Mutational analysis of an antibody Fv designed against L-rhamnose mutarotase

The starting design was an antibody Fv that met L-rhamnose mutarotase from Burkholderia orbicola mainly through its heavy-chain loops. All structures and binding effects were computed, not measured.

Target sequence: METIAFRMHLHPGKRDEYRRRHDAIWPELADALRAAGISDYWIFLDDDTHHLFAVLKRPADHRIAQLAETDVMRRWWAYMADLMATGPDGRPVEKALEPMFHLE

Starting design: VH: EVQLVESGGGLVQPGGSLRLSCAASGFDVYYSDMNWVRQAPGKGLEWVANIEQESDKTYYVDSVRGRFTISRDNAKNSLYLQMNSLRAEDTAVYYCARDDHFFFSDYDFYLDYWGQGTLVTVSS VL: DIQMTQSPSTLSASVGDRVTITCRASQSISSKLAWYQQKPRKAPKLLIYKANILKSGVPSRFSGSGSGTEFTLTISSLQPDDFATYYCQQGLSLPLTFGGGTKVEIK

Here is the predicted structure of the unmutated complex.
Amino acid sequence: METIAFRMHLHPGKRDEYRRRHDAIWPELADALRAAGISDYWIFLDDDTHHLFAVLKRPADHRIAQLAETDVMRRWWAYMADLMATGPDGRPVEKALEPMFHLE
Amino acid sequence: EVQLVESGGGLVQPGGSLRLSCAASGFDVYYSDMNWVRQAPGKGLEWVANIEQESDKTYYVDSVRGRFTISRDNAKNSLYLQMNSLRAEDTAVYYCARDDHFFFSDYDFYLDYWGQGTLVTVSS
Amino acid sequence: DIQMTQSPSTLSASVGDRVTITCRASQSISSKLAWYQQKPRKAPKLLIYKANILKSGVPSRFSGSGSGTEFTLTISSLQPDDFATYYCQQGLSLPLTFGGGTKVEIK
């Protein structure tokens, strides 16, 4: 199990809609995320910078790369694309975060 | 539609300077790692330089460090390569290329969009 | 720096042939390998990333496999459009490094 963190970029004024869409996350997507090996998935917002900070756990043999090419994951990204900065294929822009401290 | 269009190539003497430009459309250069990759005539590909996403951090292949400077102008959505103290071995087609970062999966470098290239010839 | 060794350097094949190109890294790169196709006087085009994930729009006759230090690109049934030069590239760390290329020629 490893923990990773990265940030994404919410458009200004989109906080409530971002939360609302995740509160109504598609059951098919939630199942696909778990099947890929993801657990303890948190997304936090710093609304002063509009940065979304994602933290999640995954096993070494996770299948997230395969998940990323599925219809359900691509449909979710397309659905969310109006709220946040995305690449040309609709995937959210991401910036890696470096681990600085872990207390067990 | 993503497009990367290089310009500024040409013939220059050894020791000379040249500035390459890459105009991008269809994405923000600020939100991507941007790269220059070169290919000498009849030869393979060689990575030259990278400017890091959302950062002023830059990286260079050893053979160009101290002579070449990669930079970005976010307002013009453009990437640049300032090439100084040019040598015959710098003769190549120069491509700008976008690095597609996907941290959700795993961190790795792969170049998903390339320009068509601009030729730099360093010759007396 | 991570050195990439690609073989063969040239390969002659006919339409319909199964083609396999290999790439070796001087150290483990996990699955952080990309494959590119380059036609004469054109820019390279990304085919495969993370060793085995096809870029959108790439025909399914292309496949990639391997991890660690040894990787393969396979074309299951070679088509006329596939005569090109192919490059592998390690994506673990800067400086990015490419294999020497494999030119696939008509037999």
């Amino acid at each position: 199990m490893e923990t990773i963190a990265f940030r994404m970029h919410l458009h200004p004024g989109k906080r409530d809609e971002y939360r609302r869409r995740h509160d109504a996350i598609w059951p098919e997507l939630a199942d696909a995320l778990r099947a890929a090996g993801i657990s303890d998935y948190w997304i936090f917002l710093d609304d002063d910078t509009h940065h979304l900070f994602a933290v999640l756990k995954r096993p070494a043999d996770h299948r997230i790369a395969q998940l990323a090419e599925t219809d359900v994951m691509r449909r979710w990204w397309a659905y969310m694309a109006d709220l946040m900065a995305t690449g040309p294929d609709g995937r959210p822009v991401e910036k890696a975060l470096e681990p600085m401290f872990h207390l067990e | 539609e993503v497009q990367l269009v290089e310009s500024g190539g040409g013939l220059v003497q050894p020791g000379g300077s040249l500035r390459l430009s890459c105009a991008a459309s269809g994405f923000d250069v600020y939100y991507s790692d941007m790269n220059w990759v070169r290919q000498a005539p009849g030869k393979g590909l060689e990575w030259v330089a990278n400017i890091e996403q959302e950062s002023d951090k830059t990286y260079y292949v050893d053979s160009v460090r101290g002579r070449f400077t990669i930079s970005r102008d976010n307002a013009k959505n453009s990437l640049y390569l300032q090439m100084n103290s040019l040598r015959a071995e710098d003769t190549a087609v120069y491509y700008c290329a976008r690095d597609d970062h996907f941290f959700f999966s795993d961190y790795d470098f792969y170049l998903d969009y390339w320009g068509q290239g601009t030729l730099v010839t360093v010759s007396s | 720096d991570i050195q990439m060794t690609q073989s063969p350097s040239t390969l002659s094949a006919s339409v319909g042939d199964r083609v396999t190109i290999t790439c070796r890294a001087s150290q483990s790169i996990s699955s952080k390998l990309a494959w590119y196709q380059q036609k004469p006087r054109k820019a390279p085009k990304l085919l495969i990333y993370k060793a085995n994930i096809l870029k959108s729009g790439v025909p399914s006759r292309f496949s990639g496999s391997g991890s660690g230090t040894e990787f393969t690109l396979t074309i299951s049934s070679l088509q006329p459009d596939d005569f090109a030069t192919y490059y592998c590239q390690q994506g673990l760390s800067l400086p990015l490094t490419f294999g020497g290329g494999t030119k696939v020629e008509i037999k």

Binder residues carry H: (heavy) or L: (light), target residues have no prefix, and each chain is numbered sequentially. In CDR-H3, H:F104 occupied a hydrophobic pocket formed by F6, I38, Y41, L56, I64 and W77, while H:D100 and H:D106 formed salt bridges with R91 and R58. In CDR-H2, H:E52 and H:E54 paired with K95 and R7. The light chain lay against helical residues A65 and E69.

The first variant, H:F104Y + H:Y113M, was predicted to be an impaired binder. The tyrosine kept the backbone hydrogen bonds but met only F6 in the pocket, suggesting that its hydroxyl was poorly accommodated. H:M113 also lost a marginal contact with P88.

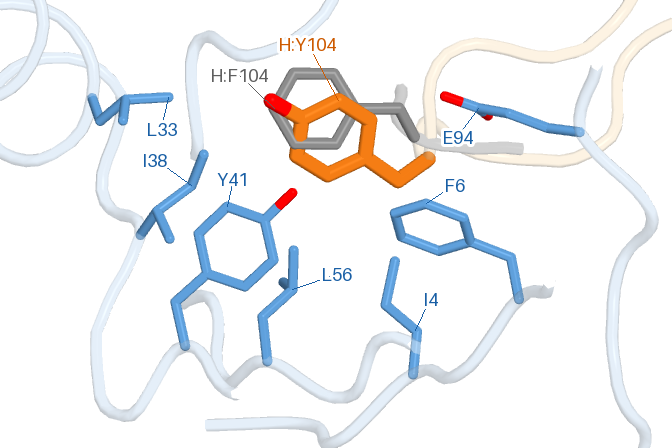
H:F104Y (old side chain gray, new orange) with target residues including F6, I38, Y41 and L56 (blue). Here and below, any dashes link polar atoms that lie close in one sampled model; the text goes by what most predictions agree on, which may be fewer bonds.

With H:G26K + H:F103T + H:F104L, predicted binding stayed about level. H:K26 remained peripheral, H:T103 exchanged F6 and the E94–A96 segment for A68, and H:L104 retained only I64 in the pocket. The contacts did not explain why these losses were tolerated.

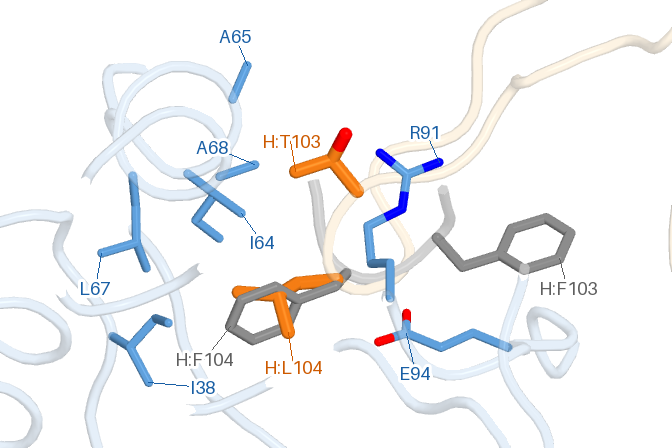
H:F103T + H:F104L with target residues including I64, A68 and E94.

Versus the running best, still the starting design, H:E54N was predicted to bind far more weakly. Glutamate had paired with R7 and hydrogen-bonded to H9, whereas the shorter, neutral asparagine only grazed R7. Loss of the charge pair was a likely cause.

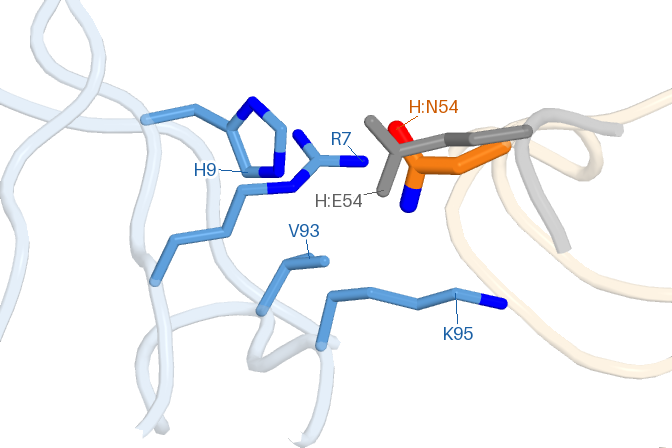
H:E54N with target residues R7, H9, V93 and K95.

The H:F27L variant was modelled as a roughly equivalent binder and was not kept. Both side chains rested against P88 from CDR-H1, so this nonpolar contact apparently needed no aromatic ring.

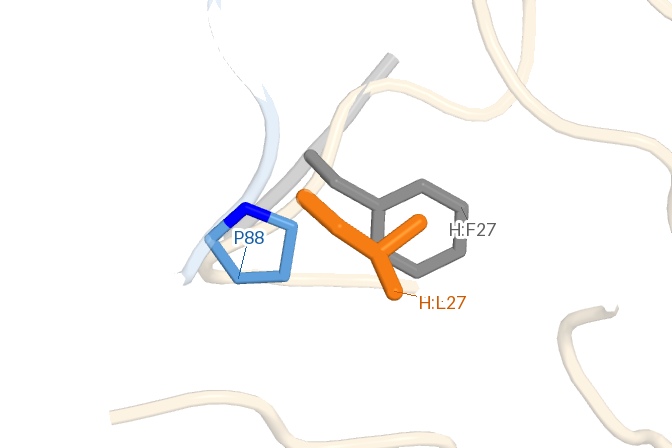
H:F27L with target residue P88.

Given H:F102W + H:F103Q + H:D106W, computed binding dropped. H:W102 lost W77, H:Q103 gave up nearly all of the phenylalanine's contacts, and H:W106 traded the R58 salt bridge for contact with A96 and E98. Any of these could have contributed.

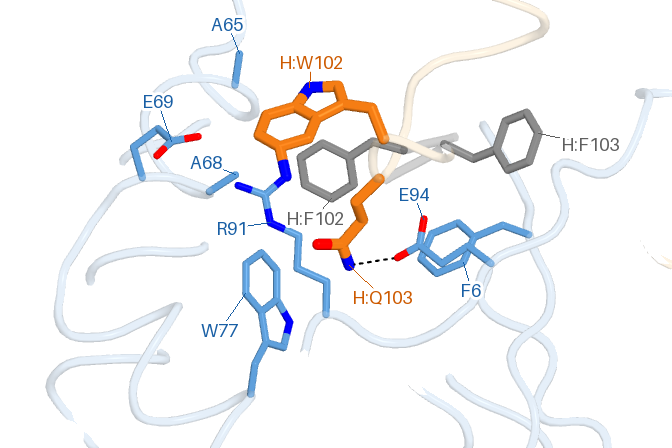
H:F102W + H:F103Q with target residues including A68, W77, R91 and E94.

Against the running best, H:S105G was predicted to be the stronger binder and was carried forward. Serine had touched I64 and A65 and bonded to R58 through its backbone; the glycine backbone bonded to E94 instead. H:F102 moved from A68, W77 and R91 to E94 and A96. Glycine's conformational freedom may have let the loop settle more favorably.

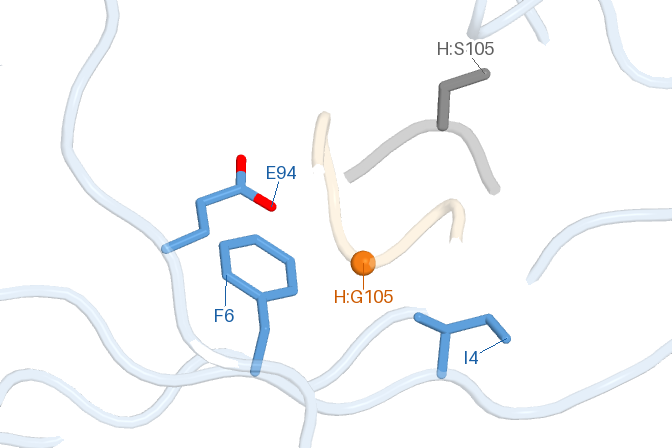
H:S105G, with the old binder laid onto the new pose, and target residues I4, F6 and E94.

For L:S31N, the prediction was an essentially equivalent binder, and the mutation was dropped. Neither side chain at this CDR-L1 position engaged the target consistently.

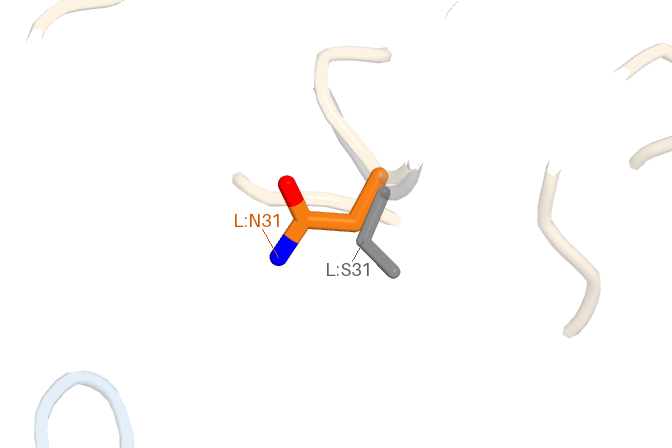
L:S31N, with no target residue close enough to draw.

With H:D99I + H:F103N + H:Y107P, predicted binding rose, and all three were retained. H:F103 had by then lain against I64, A65, L67, A68 and W77; asparagine instead hydrogen-bonded to R91, a suitable partner for its amide oxygen. H:F104 gained contact with W77. The other two positions had no persistent contacts before or after but might have shaped the loop, so no single mutation could be credited.

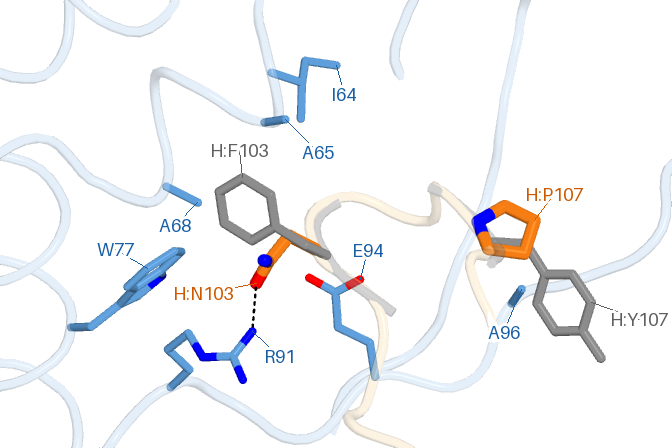
H:F103N + H:Y107P with target residues including A68, W77, R91 and A96.

Relative to this new running best, H:H101Y + H:F104L + H:D106Q was expected to bind far more weakly. Histidine had lain along R91–V93 and bonded to the P92 backbone, but tyrosine disengaged. H:F104, which now also reached L33, L67 and M73, gave way to a leucine meeting only F6 and I64 in the pocket. H:Q106 reduced the R58 salt bridge to a hydrogen bond.

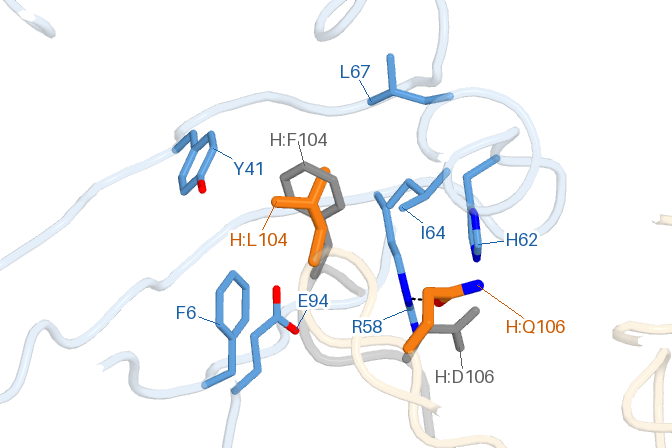
H:F104L + H:D106Q with target residues including F6, R58 and I64.

The H:H101Y + H:F104W variant was computed to be an impaired binder. This time H:Y101 engaged the G87–V93 loop extensively, hydrogen bonds included. H:W104, however, lost L33, I38, Y41 and L56, suggesting that the larger indole could not seat as phenylalanine had.

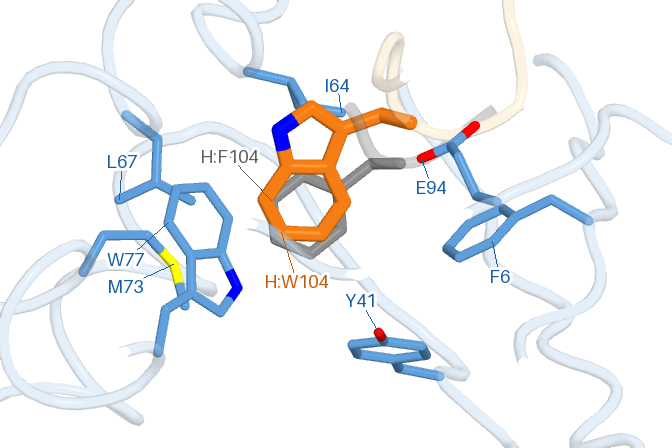
H:F104W with target residues including F6, Y41, M73 and W77.

Given H:P107K + L:L92D, modelled binding rose, and the pair was carried forward. Where proline had made no lasting contact, H:K107 reached across A96 and formed a salt bridge with E98. Neither L:L92 nor L:D92, in CDR-L3, engaged the target. The new charge pair was a plausible explanation, although it was not tested alone.

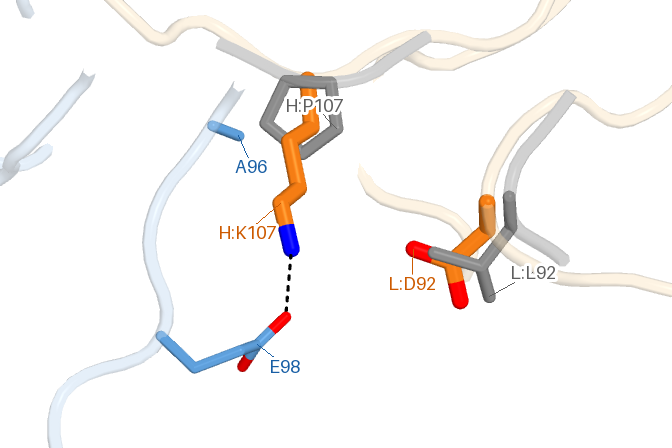
H:P107K + L:L92D with target residues A96 and E98.

Compared with the running best, H:F104L + H:Y113G was predicted to be much the weaker binder. Leucine again reached only F6 and I64 in the pocket, and H:G113 lost a glancing contact with P88. The bonds from H:D100 to R91 and H:H101 to P92 also disappeared, suggesting a wider disturbance of CDR-H3.

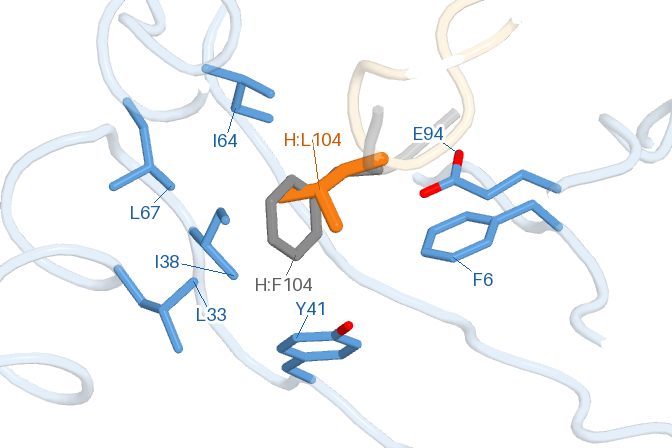
H:F104L with target residues including F6, L33, Y41 and I64.

For H:R98K, at the base of CDR-H3, the prediction was an impaired binder. Lysine preserved the charge but scarcely reached P88, against which arginine had rested. H:D100 lost its salt bridge and H:H101 its bond to P92, so arginine may have helped position its neighbors.

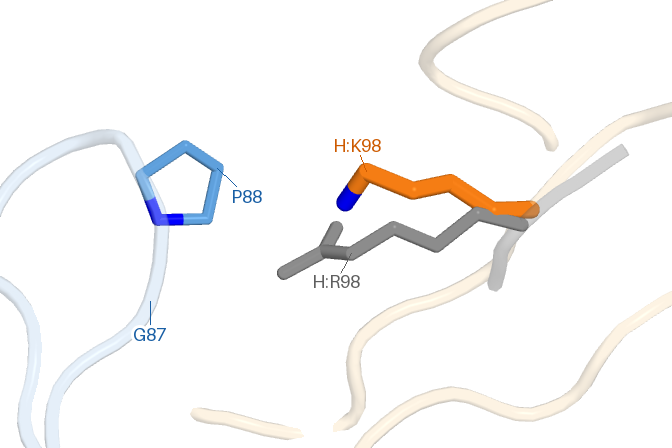
H:R98K with target residues G87 and P88.

With H:G26E + H:D100G + H:F104L, expected binding fell. H:E26 merely brushed P88, as glycine had. H:G100 removed the R91 salt bridge and H:L104 lost most pocket contacts, but their effects could not be separated.

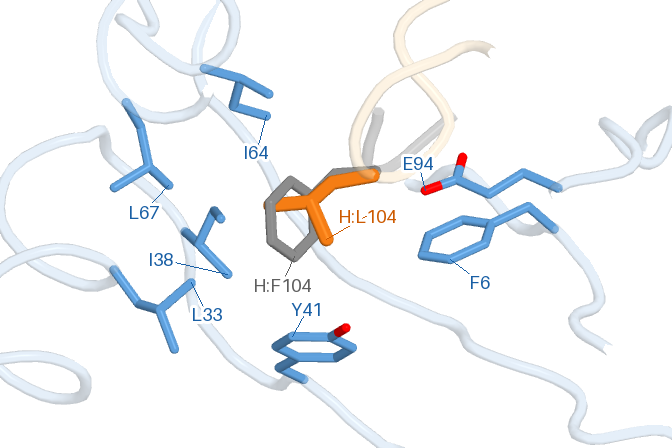
H:F104L with target residues including F6, I38, I64 and L67.

Versus the running best, H:E54Q was predicted to bind far more weakly. Glutamine hydrogen-bonded to R7 and the E94 backbone but could not form the salt bridge. Because it resembles glutamate in size, this result and H:E54N together pointed to a need for negative charge.

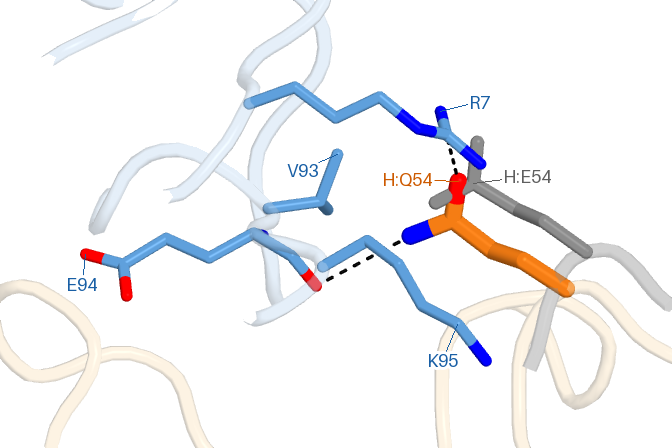
H:E54Q with target residues R7, V93, E94 and K95.

The H:H101A + H:F104V + H:G105K variant was modelled as a severely impaired binder. H:A101 released R91–V93, H:V104 lay outside the pocket against E94 and A96, and H:K105 touched I4 rather than bonding to E94. Together, the mutations appeared to unseat the loop tip.

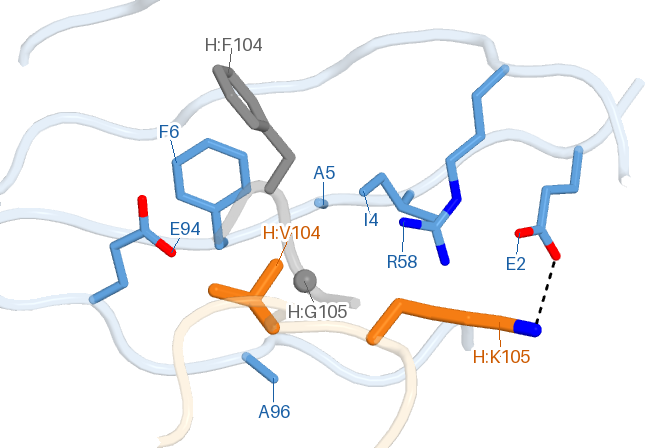
H:F104V + H:G105K, with the old binder laid onto the new pose, and target residues including I4, F6, E94 and A96.

The best design overall was the starting Fv with H:D99I + H:F103N + H:S105G + H:Y107K + L:L92D. It was predicted to bind far better than the start, and its interface was modelled with confidence.

Final design: VH: EVQLVESGGGLVQPGGSLRLSCAASGFDVYYSDMNWVRQAPGKGLEWVANIEQESDKTYYVDSVRGRFTISRDNAKNSLYLQMNSLRAEDTAVYYCARIDHFNFGDKDFYLDYWGQGTLVTVSS VL: DIQMTQSPSTLSASVGDRVTITCRASQSISSKLAWYQQKPRKAPKLLIYKANILKSGVPSRFSGSGSGTEFTLTISSLQPDDFATYYCQQGDSLPLTFGGGTKVEIK

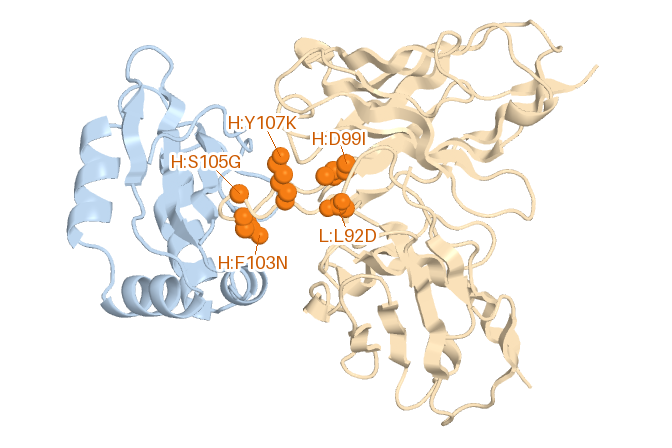
The final complex, with the target pale blue, the binder pale orange and side chains differing from the start as orange spheres.

For this target, the predictions favored phenylalanine at H:104, filling the pocket around F6, Y41, I64 and W77, with a flexible glycine beside it at H:105. They also favored complementary charges, most clearly glutamate at H:54 opposite R7. H:D100, H:D106 and H:K107, opposite R91, R58 and E98, fitted that pattern but were varied only in combinations, as were the polar H:H101 and H:N103 near R91; the pairing of H:E52 with K95 went untested. Beside P88, arginine was preferred to lysine at H:98, while either phenylalanine or leucine served at H:27. The predictions argued against neutral amides at H:54 and against smaller, larger or more polar replacements for H:F104, although those always accompanied other mutations and one early leucine variant held level.